Biochemist: Which surface of the target, Endonuclease V from Lachnospiraceae, does this 73-residue minibinder cover?

The target sequence: MVVVIDADYNEETRQGHVAGIVAKDILAEKEEYIVTSIVSNIGDYIPGQFYKRELQSVESIISKMDKKDIEMIVIDGYADSGTKEHALGTFVYEEYNIPVIGIGKNKYDRCILENLEVYRGESNKPLYVTSKGIDNEKAKELVKHMAGDFRLPYFVKYADNRARDWNC

The starting binder sequence: LLEKILAFLKMALDDDYDEAYKKFDTYFRIFLKKNPEVLASGLSEAEARRQFMEAMQAYIEKEKRYQAEKQRQ

Predicted structure:
């Protein structure tokens, strides 16, 4: 199974609503099921600590799944920057031995990695693909061929839409 | 019609809303291709285009308010 994870955070309540779209493989056109979680006591935003609440979000979804069934994790944003900062993908990969693909919407100025750009649909704005535990050229090819006709893959948009719907 | 337009926009649009307006005709063409019943029902292309523009403007305005509220935190 592959899980595509996104979260919506409420800083006033210090909660996160996390959605995991679970599919048989990354190229699937339809999910098998959806996992959601409410994470309480999310960490305060501090520059350079984005991954704390993001790690809490990933862990909350994995805890509701059988880890042996998880072949790959896809996250919104960078899985690796080539530096020790923003090491979410490295931490997840080392903790769980599960490959991580990050799909960034915008260029991240502190990322020193190159050749990250993937173009999808008719968009002239790329996605920025990073990874841990899988060759990055392979990760880019997978993201390029994920389901959907637009710049963002279908499962990425689905995860975002589901996380923002706290009444689910 | 509106329900189909909103379902399309939720999947098609991302955070670059000014670019979305520049590509309006591209999005509208793809919407019609994915929803062939819209014109097959007898609705004119001009009326369908007008409703799509109105829905896109409203959707983008709602999304901008969401993003502004997240930054206020």

Structural biologist: It covers a target helix bearing Y154, K157, Y158, N161 and R164, the preceding loop from D149 to L152, another loop around E122, and a strand running from D8 into a loop at E11. Every structure and binding effect we discuss is computed, and none is measured.

Biochemist: Take K to L at position 23, in the binder's second helix, where the lysine hydrogen bonds to the backbone of target E122. Would that be expected to raise or lower binding?

Structural biologist: Raise it, most likely. The leucine packs against E122, while binder M11, D16 and E19 pick up contacts with target F150, K125 and S123, respectively. A compact nonpolar side chain probably settles against this loop better than a flexible, charged one. L23 is carried forward.

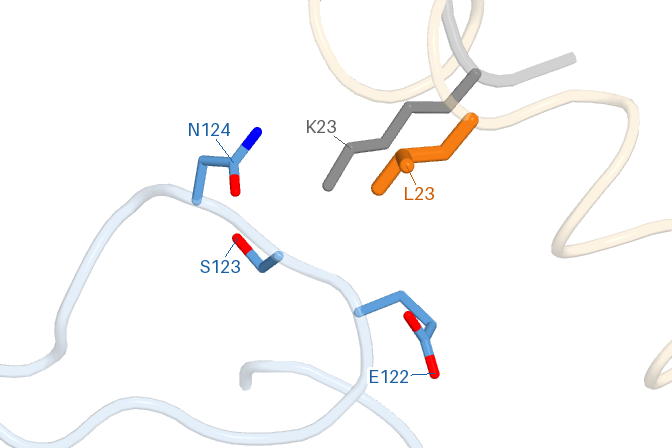
K to L at position 23 near target E122, S123 and N124, with the old side chain gray, the new one orange and target residues blue. Throughout, dashed lines are the polar contacts of just the one model drawn; the description keeps to bonds found in a majority of the models.

Biochemist: Judge Y to M at position 66, in the fourth helix. The tyrosine hydrogen bonds to target D8 and rests against target R164. Does predicted binding drop?

Structural biologist: Yes, it drops. Methionine holds neither contact, and binder Q73 loses its hydrogen bond to the backbone of target E11. The site seems to need a polar tip that reaches D8, so Y66 stays.

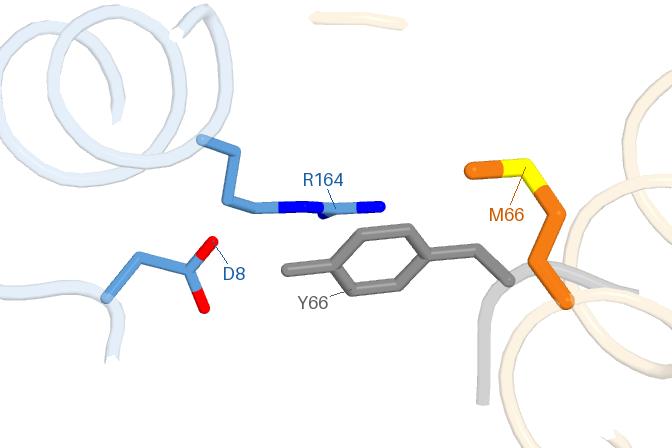
Y to M at position 66, with target D8 and R164.

Biochemist: Binder L23 lies against target E122. What does L to N at position 23 do to complex formation?

Structural biologist: Complex formation is predicted to be disfavoured. Asparagine makes no lasting contact, and the neighbouring contacts that came with leucine disappear. Leucine outdoes both lysine and asparagine, which suggests that nonpolar packing matters here, and it stays.

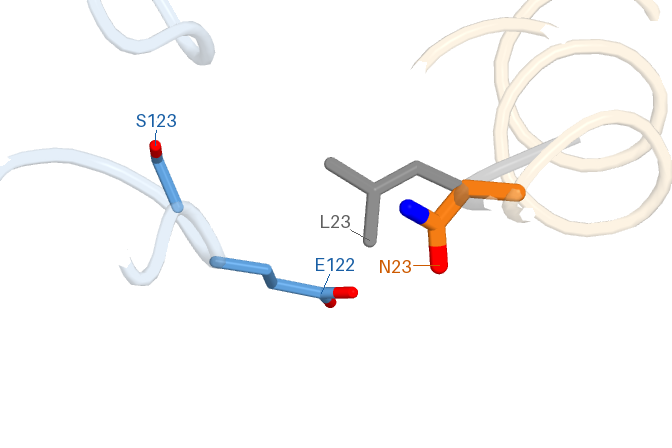
L to N at position 23, with target E122 and S123.

Biochemist: In the fourth helix, K70 forms a salt bridge with target D8 and a hydrogen bond to the backbone of target Y9. Would the binder bind better or worse after K to R at position 70?

Structural biologist: Neither, it is predicted to be similar. Arginine keeps the salt bridge but drops the backbone bond, so either positive side chain appears to serve. K70 remains.

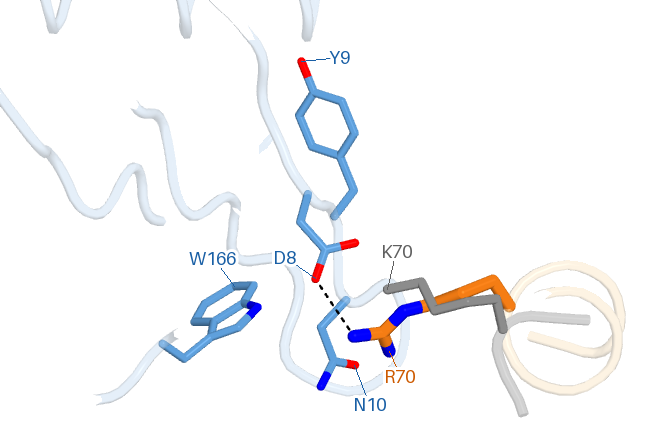
K to R at position 70, with target D8, Y9, N10 and W166.

Biochemist: Nearby, binder R72 has no stable contact with the target. Is R to L at position 72 an upgrade over the best design so far?

Structural biologist: No, it is a sideways move for predicted binding. Leucine doesn't engage the target either, which probably explains the indifference. It is not adopted.

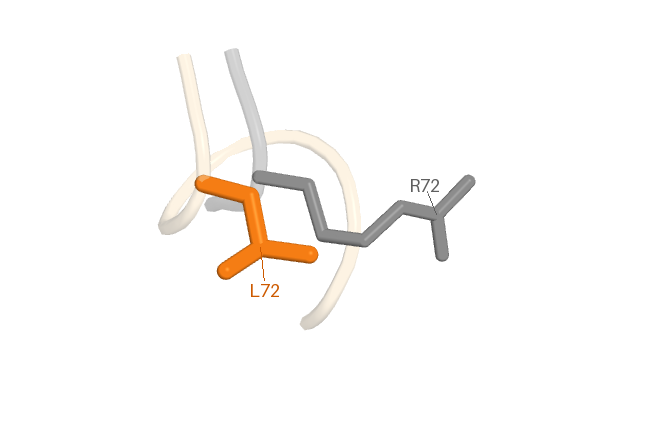
R to L at position 72, with no target residue close enough to draw.

Biochemist: One variant combines M to Y at position 11 with Q to A at position 71. In the first helix, M11 touches target F150, Y154 and K157, while Q71, in the fourth, holds no contact. Is the pair harmful or helpful to the complex?

Structural biologist: Helpful, by the prediction, and both are carried forward. The tyrosine packs against target Y154, K157 and Y158, and the alanine stays clear of the target. An aromatic ring among the target's tyrosines is a plausible reason, but the substitutions come together, so neither can take the credit alone.

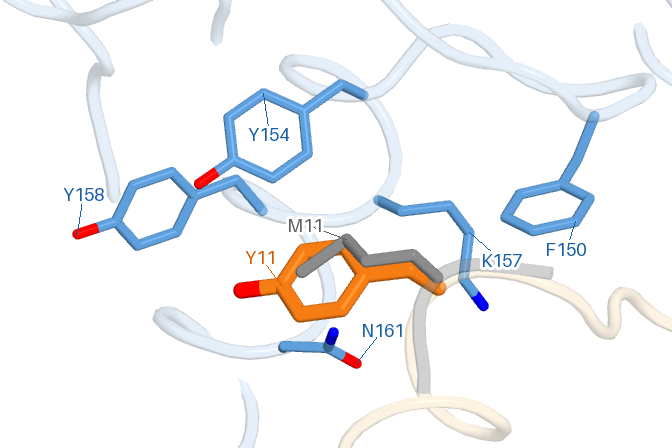
M to Y at position 11, with target F150, Y154, K157, Y158 and N161.

Biochemist: Q57, in the binder's fourth helix, makes no lasting target contact. Would Q to E at position 57 be expected to raise or lower binding?

Structural biologist: Neither; it would likely leave binding unchanged. The added negative charge finds no partner on the target, and Q57 is retained.

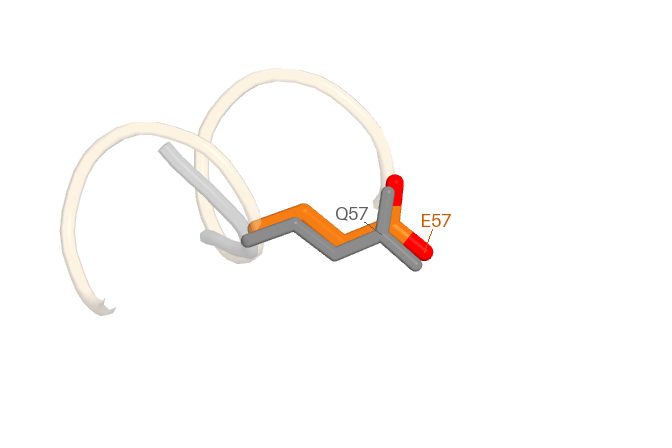
Q to E at position 57, with no target residue near enough to show.

Biochemist: K10, in the first helix, leans on target N161 and hydrogen bonds to it through the backbone. Does predicted binding drop with K to Q at position 10?

Structural biologist: No, it holds steady. Glutamine hydrogen bonds to N161 and makes a backbone bond with target K157. The lysine's charge looks dispensable, but with nothing gained, K10 stays.

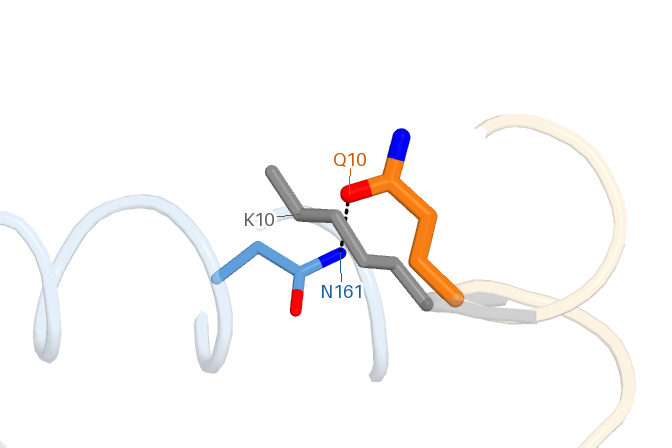
K to Q at position 10, beside target N161.

Biochemist: Consider F to V at position 8 together with Y to A at position 11. Binder F8 sits against target F150, and binder Y11 against target Y154, K157 and Y158. What happens to complex formation?

Structural biologist: It is predicted to be disfavoured. Valine only grazes F150, and alanine touches F150 but none of the tyrosine's partners. Shrinking both side chains probably leaves this aromatic patch poorly covered, though their shares of the loss can't be separated. Both rings stay.

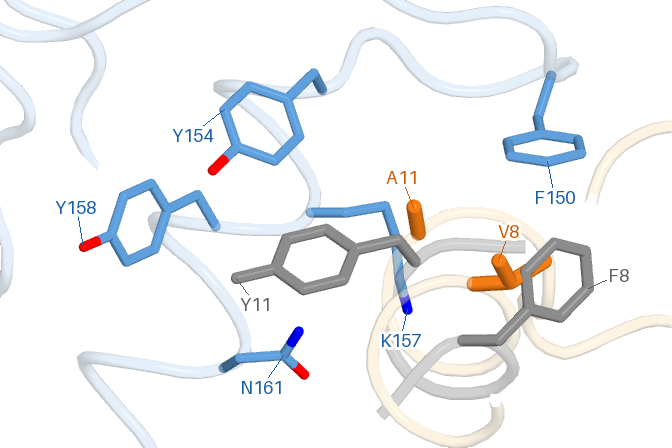
Y to A at position 11 and F to V at position 8, with target F150, Y154, K157, Y158 and N161.

Biochemist: Would binding be better or worse after just F to M at position 8, replacing the ring that rests on target F150?

Structural biologist: Neither, it should be similar in the model. Methionine also packs against F150, so a long nonpolar side chain can apparently stand in for the ring. The design keeps F8.

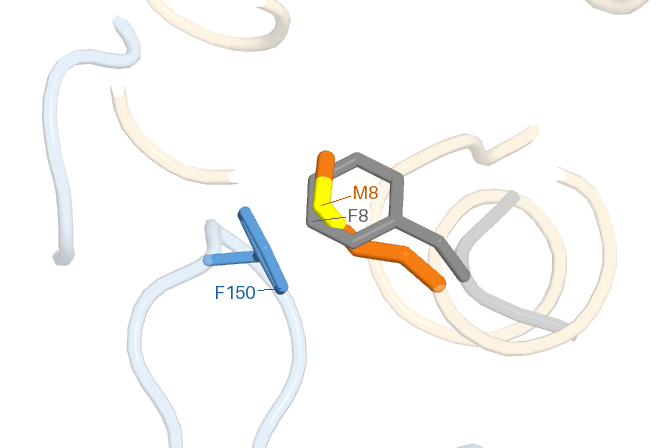
F to M at position 8, beside target F150.

Biochemist: Binder Y66 hydrogen bonds to target D8 and lies along target R164. Is Y to R at position 66 an upgrade?

Structural biologist: No, it is predicted to be a sideways move. Arginine forms a salt bridge with D8 and still packs against R164, but brings like charges together, and those effects may cancel. Unlike methionine, it preserves both partners. Y66 remains.

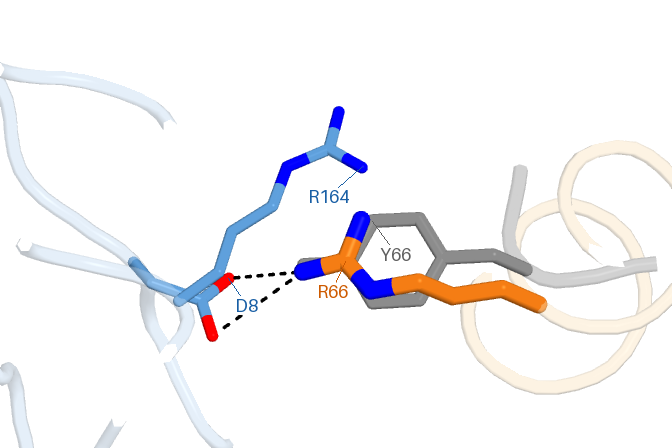
Y to R at position 66, with target D8 and R164.

Biochemist: On the same helix, E63 forms a salt bridge with target R164. Is E to V at position 63 harmful or helpful?

Structural biologist: Harmful to the modelled complex. Valine is short and uncharged and makes no steady contact. Losing the salt bridge is the likely cost, so E63 stays.

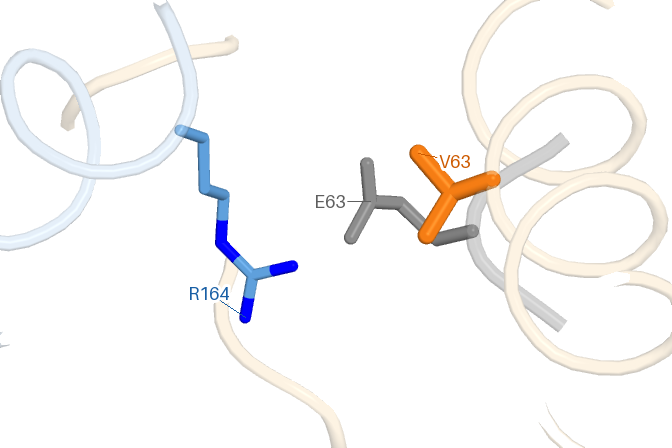
E to V at position 63, beside target R164.

Biochemist: Take K to E at position 10 plus D to W at position 14. The lysine contacts target N161, while the aspartate, in the loop after the first helix, pairs with target R151 and touches target L152. Would these be expected to raise or lower binding?

Structural biologist: Lower it, most likely, and neither is kept. Glutamate still engages N161. Tryptophan lies against target K125 and R151 but forms no salt bridge, and binder L13 and E19 lose hydrogen bonds. The missing charge pair could be responsible, as could an acid at position 10; this variant can't distinguish them.

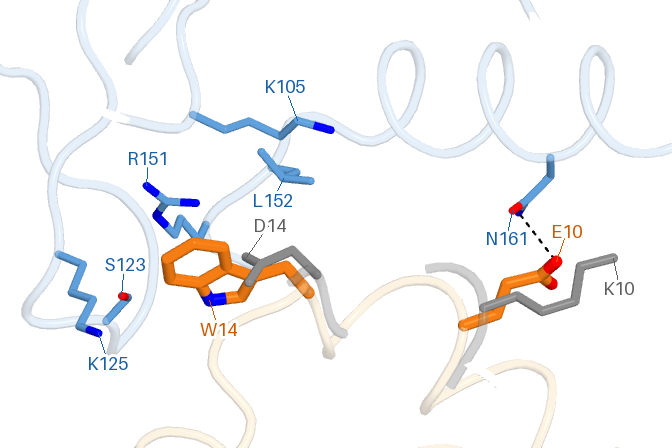
D to W at position 14 and K to E at position 10, with target K105, S123, K125, R151, L152 and N161.

Biochemist: Judge Q to M at position 67, a fourth-helix residue with no regular target contact. Does predicted binding drop?

Structural biologist: No, it holds steady. Methionine just brushes target R164, presumably too lightly to matter, and Q67 is retained.

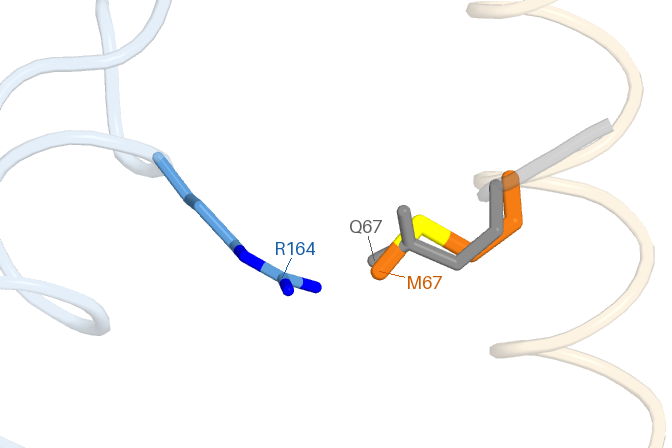
Q to M at position 67, near target R164.

Biochemist: How does G in place of K at position 10, removing the side chain that leans on target N161, affect complex formation?

Structural biologist: It is predicted to leave complex formation unaffected. Glycine keeps the backbone hydrogen bond to N161, while nearby contacts are reshuffled. As with glutamine, the lysine side chain seems to add little. K10 stays.

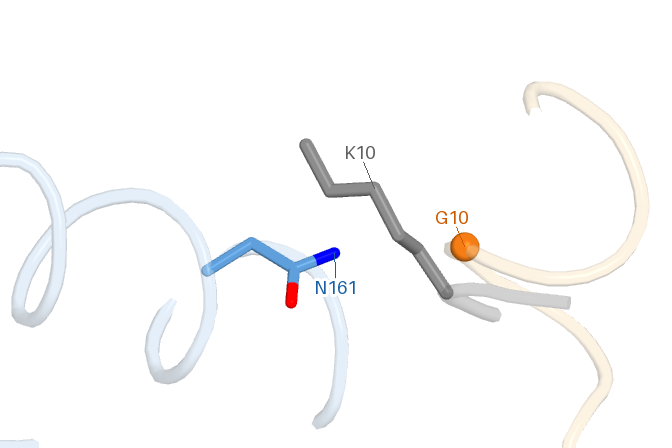
K to G at position 10, beside target N161.

Biochemist: I30, in the second helix, packs against target F150. Would the binder bind better or worse after I to F at position 30?

Structural biologist: Better, the prediction says, and F30 is carried forward. Phenylalanine covers both F150 and target D149. Other contacts shift, including a new salt bridge from binder D15 to target K105, but the same shifts accompany glycine at position 10 without benefit. That points to the broader ring as the likelier reason.

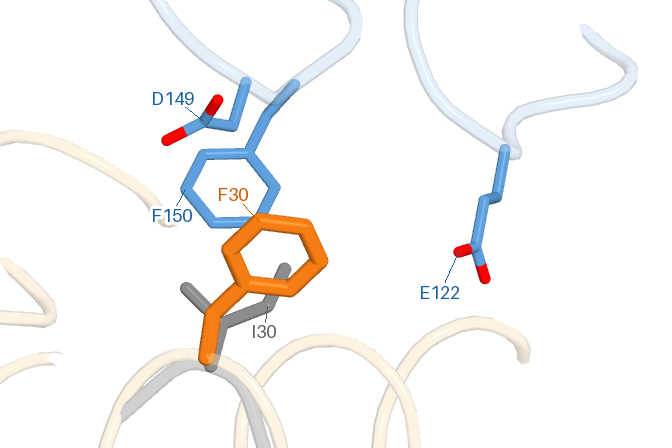
I to F at position 30, with target E122, D149 and F150.

Biochemist: In the binder's loop, D16 rests against target K125 and forms a salt bridge with it. Is D to Y at position 16 an upgrade?

Structural biologist: No, it is a predicted downgrade. Tyrosine still touches K125 and hydrogen bonds to target N124, but the salt bridge goes, as does the one between binder D15 and target K105. Charge pairing probably suits this basic patch better than bulk, so D16 stays.

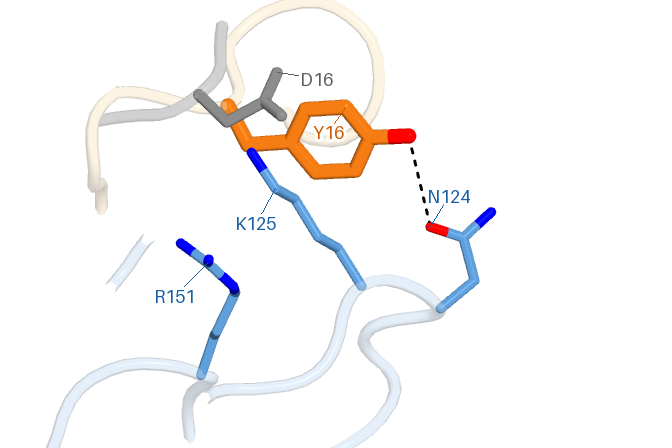
D to Y at position 16, with target N124, K125 and R151.

Biochemist: With F30 in place, binder Y66 still contacts target D8 and R164. Is Y to R at position 66 harmful or helpful in this setting?

Structural biologist: Neither; the predicted effect is again roughly neutral. The salt bridge to D8 and the packing on R164 may once more be offset by repulsion from R164. Y66 is kept.

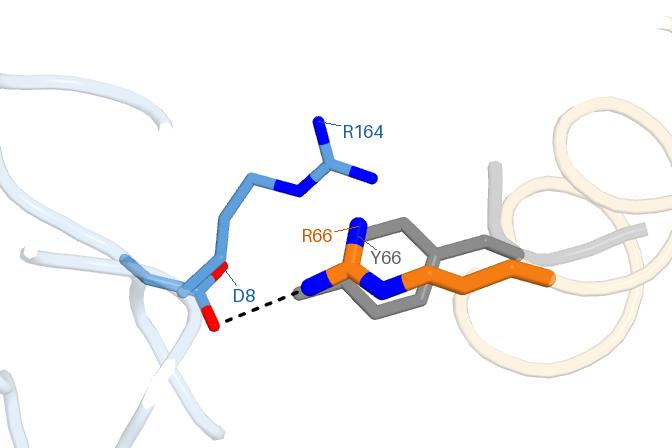
Y to R at position 66 in the design carrying F30, with target D8 and R164.

Biochemist: Which design comes out best overall?

Structural biologist: The one with K to L at position 23, M to Y at position 11, Q to A at position 71 and I to F at position 30. It is predicted to bind far better than the start, and its interface is modelled with confidence.

Its sequence is: LLEKILAFLKYALDDDYDEAYKLFDTYFRFFLKKNPEVLASGLSEAEARRQFMEAMQAYIEKEKRYQAEKARQ

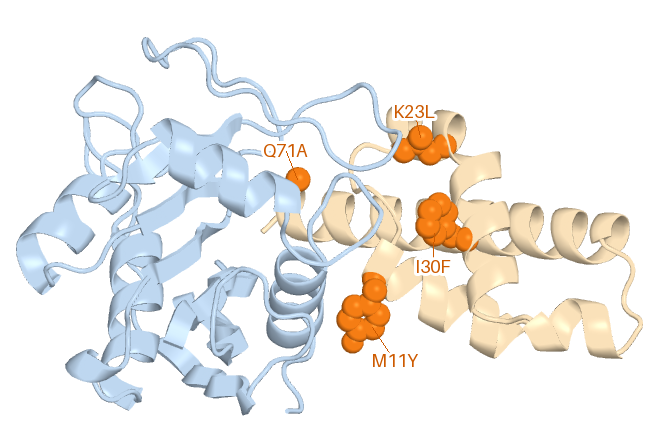
The whole final complex, with the target pale blue, the binder pale orange and the side chains that differ from the start as orange spheres.

Biochemist: So what does this target want from a binder?

Structural biologist: The predictions favour large nonpolar or aromatic side chains over its aromatic patch. Binder F8, A12, Y27 and F30 surround target F150, with methionine acceptable at position 8. Binder Y11 meets target Y154 and Y158, though its benefit appears only alongside A71. Against target E122, leucine is preferred at position 23.

Around that patch, they favour complementary charges: acids at binder positions 14, 15 and 16 facing target R151, K105 and K125, and glutamate at position 63 facing target R164. Target D8 is served by lysine or arginine at position 70 and tyrosine or arginine at position 66. Position 10 accepts glutamine or glycine, and the substitutions at 57, 67 and 72 make little difference.

They argue against shrinking positions 8 and 11 together, asparagine at 23, methionine at 66, and trading the interface acids for uncharged side chains, most clearly at positions 16 and 63.